Editing a nanobody against a Pleurotus ubiquitin-like protease family protein

The target is a ubiquitin-like protease family profile domain-containing protein from Pleurotus.

Target sequence: MVMSPARSNDIRQTHDRSQAGLKPDRLAPGSLYIVTQPLINGRFHWSLLSVDLNGSITQYQWHEYHGGRTAEKYSAQHIERTSSIYNGINVLAYFKIGGYRHIDQDHFDECCREVFKWSYGTVQENRAHDITPKTWLLRVLDQFVTGGVIVRFDTVQDLEYAVATLSRYKERQFLEAFLKQQPYIAPVMEL

Starting nanobody, numbered sequentially along the chain: QVQLQESGGGSVQAGGSLTLSCAASGYTDSIKSMGWFRQAPGKENEGVAAIILEIDHPTYADSVKGRFTISRDNAKDTVYLRMNSLKPEDTAIYYCASSRRPALVPGEGLYWGQGTQVTVSS

Every structure and binding effect described here is computed, and none is measured.

1. The first design carries E54I in the binder's CDR2 loop, and it underperforms the starting nanobody in silico. Binder E54 rests against L166 on a target helix, whereas isoleucine only grazes that leucine. The binder also shifts on the target, and its neighbouring I55 loses contact with target Y169. A hydrophobic residue seems a natural partner for leucine, but the longer, more flexible glutamate may reach it more easily. E54 stays.

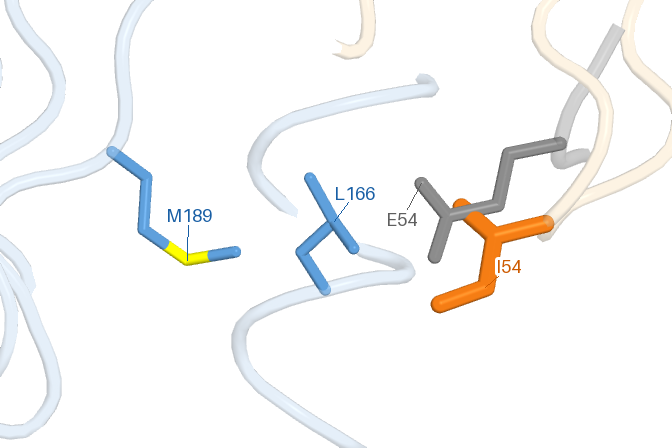
Binder edit E54I beside target L166 and M189, with the old side chain in gray, the new one in orange and target residues in blue. Dashes in these pictures mark polar contacts in a single prediction; the text follows the consensus of the predictions, so the two can differ.

2. With H57N, also in CDR2, the design comes out far behind the start in the prediction. Binder H57 hydrogen-bonds to target D158 and lies against target Y161. The asparagine variant has no reliable placement on the target, so its contacts cannot be read. Asparagine can form hydrogen bonds too, but it is shorter and has no ring, which suggests that histidine's reach and flat surface matter here.

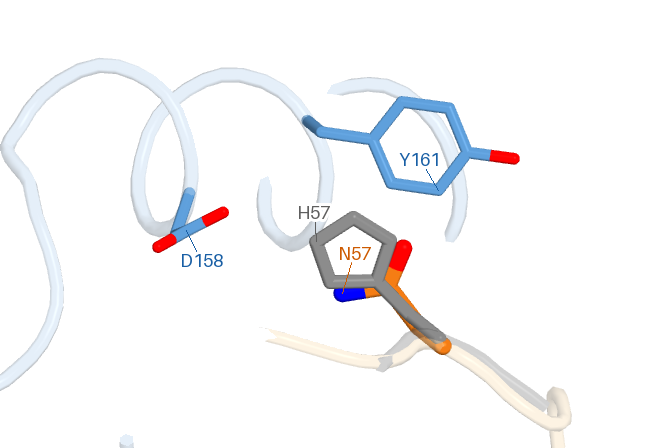
Binder edit H57N, overlaid on the earlier design's pose, with target D158 and Y161.

3. The CDR2 edit T59N gives a design that underperforms the start in silico. Binder T59 sits against target D154 and D158, and asparagine touches the same aspartates, although the binder's position changes. Its partners alone therefore do not explain the loss. Threonine's compact, branched shape may simply fit the original arrangement better.

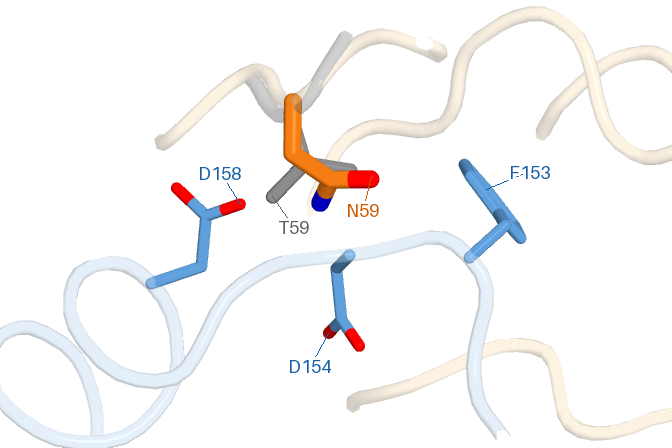
Binder edit T59N with target F153, D154 and D158.

4. A50G removes a methyl group at the beginning of CDR2, and the design comes out ahead of the start in the prediction. Alanine and glycine both make only marginal contact with target F153, so the contacts do not account for the gain. Extra room or a freer backbone is a possible reason. A50G is carried forward, and this becomes the best design so far.

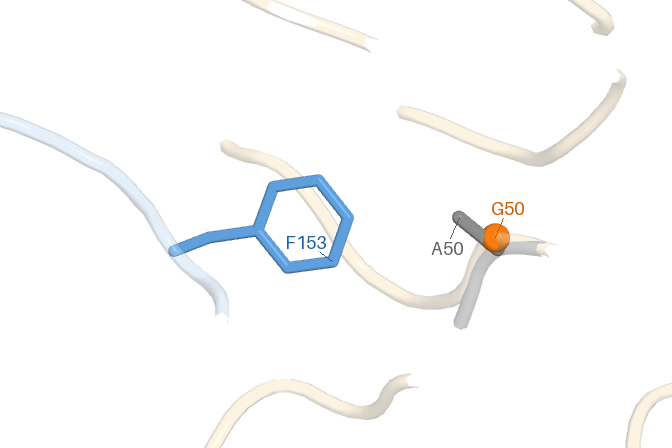
Binder edit A50G next to target F153.

5. Adding A103P in CDR3 leaves the design far behind the best design so far in the prediction. Binder A103 lies against L191, the last residue of the target sequence, and with proline no dependable complex is predicted. Proline restricts the backbone and removes its amide hydrogen, so it may prevent the loop from taking the shape that fits this target strand. The alanine is retained.

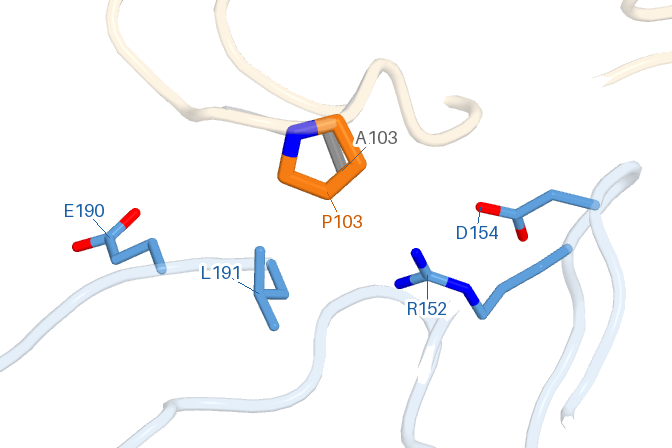
Binder edit A103P, overlaid on the earlier design's pose, with target R152, D154, E190 and L191.

6. The next design carries H57I and underperforms the best design so far by a wide margin in silico. As with asparagine, the binder's placement becomes uncertain. An isoleucine side chain offers hydrophobic surface for target Y161, but it cannot replace histidine's hydrogen bond to target D158. Taken together, the two edits suggest that neither polarity nor hydrophobic bulk is enough alone, and that the site suits a ring that can also hydrogen-bond.

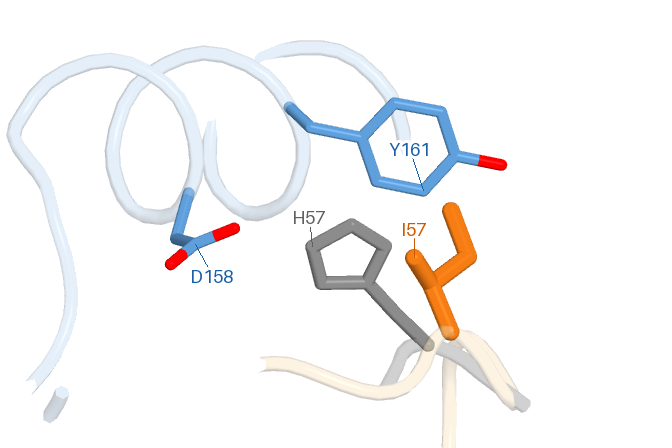
Binder edit H57I, overlaid on the earlier design's pose, with target D158 and Y161.

7. I55V shortens a CDR2 side chain by one carbon, and the design comes out far behind the best design so far in the prediction. Binder I55 nestles among target Y161, A162, T165, L166 and Y169, which form a largely hydrophobic face along successive turns of a helix. With valine, the binder finds no convincing position. The likely lesson is that even a conservative edit is costly when a side chain has to span a patch this broad.

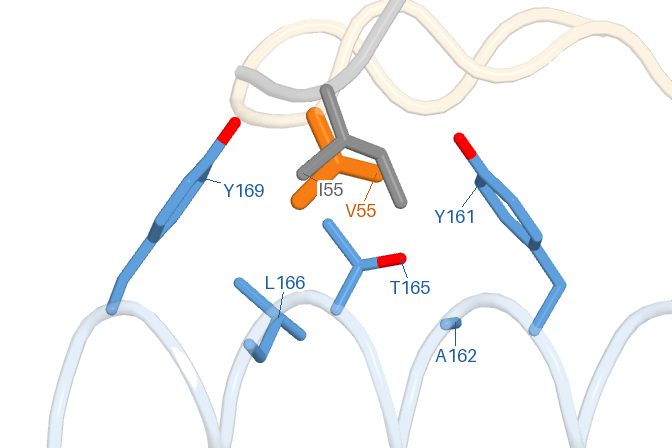
Binder edit I55V with target Y161, A162, T165, L166 and Y169.

8. In CDR3, R101Y yields a design that underperforms the best design so far in silico. Binder R101 lies along target E190 and forms a salt bridge with it. Tyrosine still touches E190 but has no positive charge to pair with it. The binder also moves, and its E108 loses a hydrogen bond to the backbone of target G99. The charge pair probably helps hold CDR3 in place, in a way that contact with an aromatic ring does not.

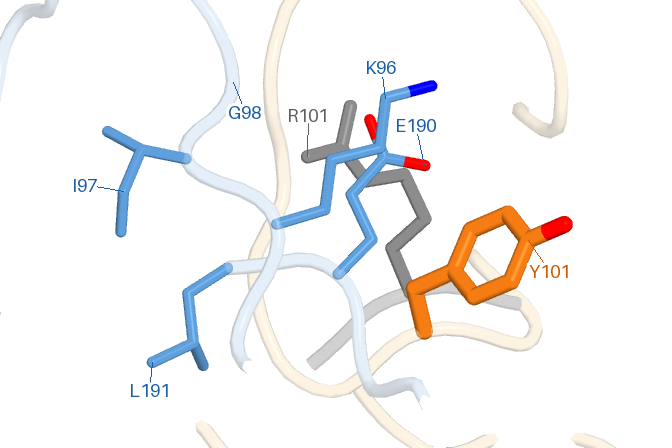
Binder edit R101Y with target K96, I97, G98, E190 and L191.

9. L53F/V105I changes CDR2 and CDR3 together, and this design outperforms the best design so far in silico. Binder position 53 makes no consistent contact with the target as either leucine or phenylalanine. At binder position 105, valine touches target G98, and the longer isoleucine keeps that contact while also reaching R152 in another target loop. The added packing is a plausible source of the gain, but F53 could act indirectly on loop shape, and neither edit is tested alone. Both are carried forward alongside A50G.

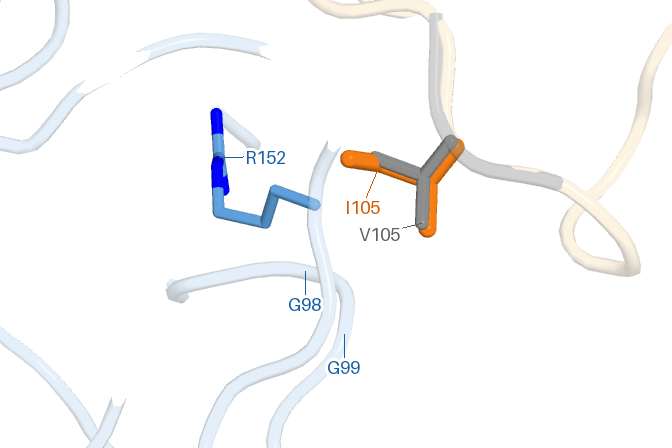
Binder edit V105I, with the earlier binder overlaid on the new pose, near target G98, G99 and R152.

10. I105R puts a charge at the position just edited, and the design comes out behind the best design so far in the prediction. Arginine keeps the contact with target G98 and gains a salt bridge to target E190, but it gives up target R152 and comes close to the positive charge of target K96. Elsewhere, binder A61 now meets target F153 while binder F37 leaves it, and binder P102 loses target L191. Repulsion and lost packing appear to outweigh the salt bridge, so a new charge has to be judged against all its neighbours. I105 stays.

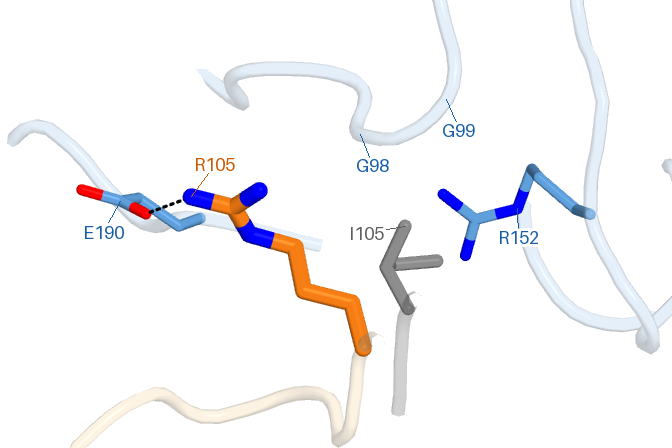
Binder edit I105R with target G98, G99, R152 and E190.

11. The CDR3 pair L104S/G107R falls far behind the best design so far in the prediction. Beforehand, binder L104 only brushes target F153, and binder G107 has no lasting contact with the target. Afterwards, the complex cannot be modelled with confidence. Such sparse contacts do not explain so large a loss. The leucine may support the loop's own structure, or the glycine may permit a necessary turn, but the effects of the two edits cannot be separated.

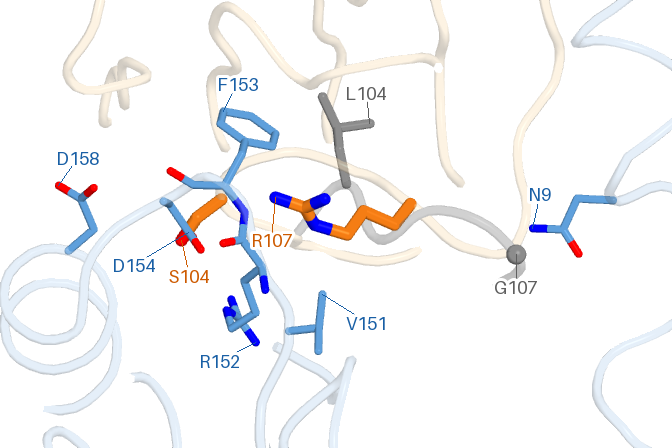
Binder edits L104S/G107R, overlaid on the earlier design's pose, with target residues including R152, F153 and D154.

12. E54I returns, now on top of A50G/L53F/V105I, and it underperforms the best design so far in silico. Glutamate's packing against target L166 gives way to glancing contacts with target L166 and Y169, and the binder's framework residue F37 loses its contact with target F153. The same edit has now lost ground in two backgrounds, each time with less contact at L166. This strengthens the inference that isoleucine's shape suits the position poorly.

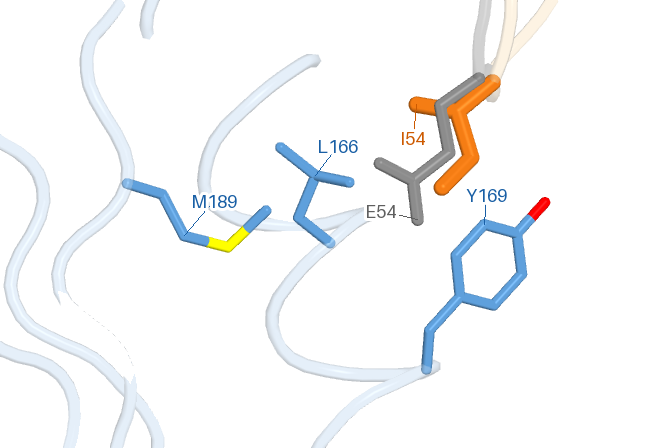
Binder edit E54I with target L166, Y169 and M189.

13. A design with I55N greatly underperforms the best design so far in silico. Isoleucine covers the target's helical face from Y161 to Y169, whereas the asparagine variant yields no trustworthy binding position. Asparagine is roughly similar in size, but its polar amide is costly to bury without hydrogen-bond partners. Read alongside I55V, this suggests that the position needs both hydrophobic character and sufficient reach.

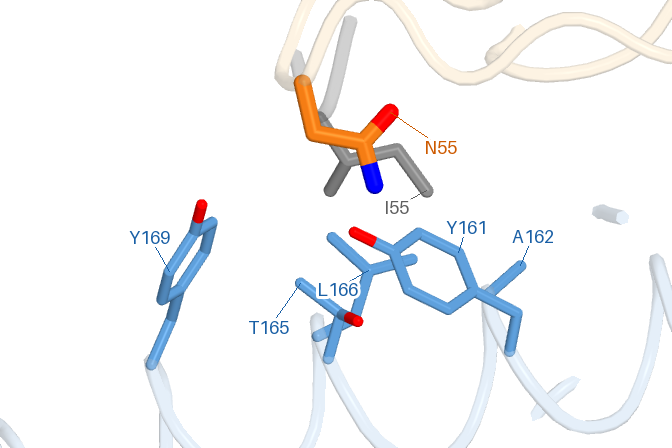
Binder edit I55N, overlaid on the earlier design's pose, with target Y161, A162, T165, L166 and Y169.

14. With P102Q in CDR3, the design comes out ahead of the best design so far in the prediction. Binder P102 rests on target E190 and L191, and glutamine keeps these contacts while extending to target L166. Its backbone also hydrogen-bonds to the backbone of target E190, and binder R101 gains a hydrogen bond to the backbone of target L191. Replacing proline restores an amide hydrogen and loosens the backbone, which plausibly lets the loop pair with the target strand. The gain may therefore come from the main chain as well as the side chain. P102Q is carried forward.

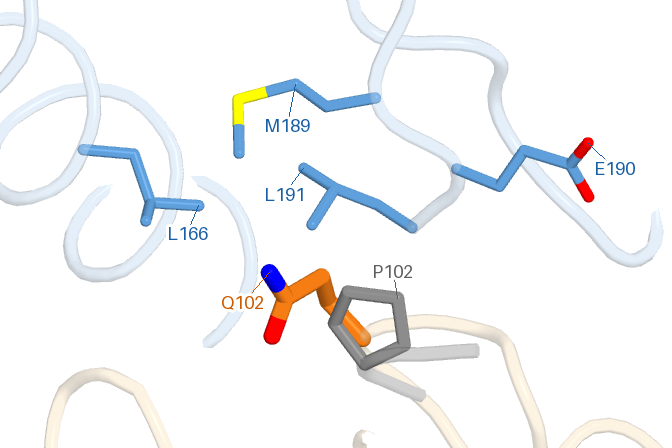
Binder edit P102Q with target L166, M189, E190 and L191.

15. G50K places a long, charged side chain in CDR2, and the design underperforms the best design so far by a large margin in silico. Where glycine scarcely meets target F153, lysine presses against it and forms a salt bridge with target D154, but it also approaches the like charge of target R152. The binder shifts: its A103 gains a main-chain hydrogen bond with target E190, while its R101 loses the bond to the backbone of target L191. Since glycine also beats alanine here, the position seems to favor minimal bulk, with repulsion a possible further cost for lysine. G50 stays.

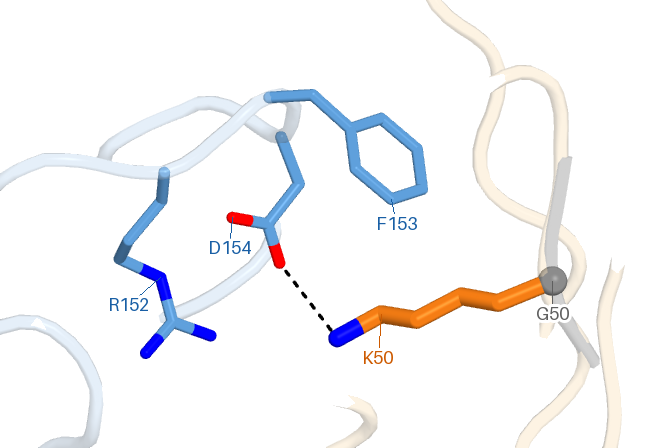
Binder edit G50K, with the earlier binder overlaid on the new pose, near target R152, F153 and D154.

The best design overall is design 14, which carries A50G/L53F/P102Q/V105I. It comes out far ahead of the starting nanobody in the prediction, and its interface is modelled with confidence.

Final sequence: QVQLQESGGGSVQAGGSLTLSCAASGYTDSIKSMGWFRQAPGKENEGVAGIIFEIDHPTYADSVKGRFTISRDNAKDTVYLRMNSLKPEDTAIYYCASSRRQALIPGEGLYWGQGTQVTVSS

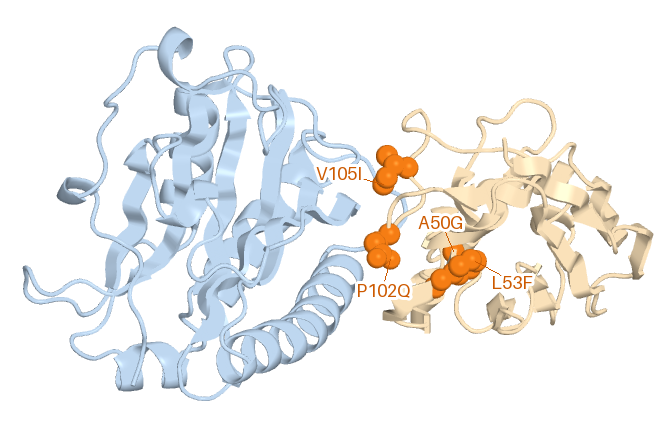
The whole final complex, with the target in pale blue, the binder in pale orange and the side chains that differ from the start as orange spheres.

Against this target, the predictions favor a binder whose CDR2 covers the helix running from target D158 to Y169. Binder position 55 needs a hydrophobic side chain with the reach of isoleucine, and binder position 57 does best as histidine, which combines a hydrogen bond to target D158 with packing against target Y161. On either side, binder E54 and T59 are preferred to the replacements tried. Binder position 50 does best as glycine.

In CDR3, the predictions favor close pairing with the target strand at E190 and L191. That means a positive side chain at binder position 101 for the salt bridge, a residue such as glutamine at 102 whose backbone can hydrogen-bond to the strand, and alanine over proline at 103. Binder position 105 suits an uncharged, hydrophobic side chain that reaches target G98 and R152, although isoleucine's advantage over valine is seen only together with L53F. Binder F37 against target F153, and binder E108 bonded to the backbone of target G99, complete the modelled interface.

The predictions argue against shortening binder I55 or making it polar, exchanging binder H57 for a ringless side chain, and making L104S/G107R together. They also disfavor positive charges at binder positions 50 and 105, where a new salt bridge comes with a like charge close by, at target R152 and K96 respectively.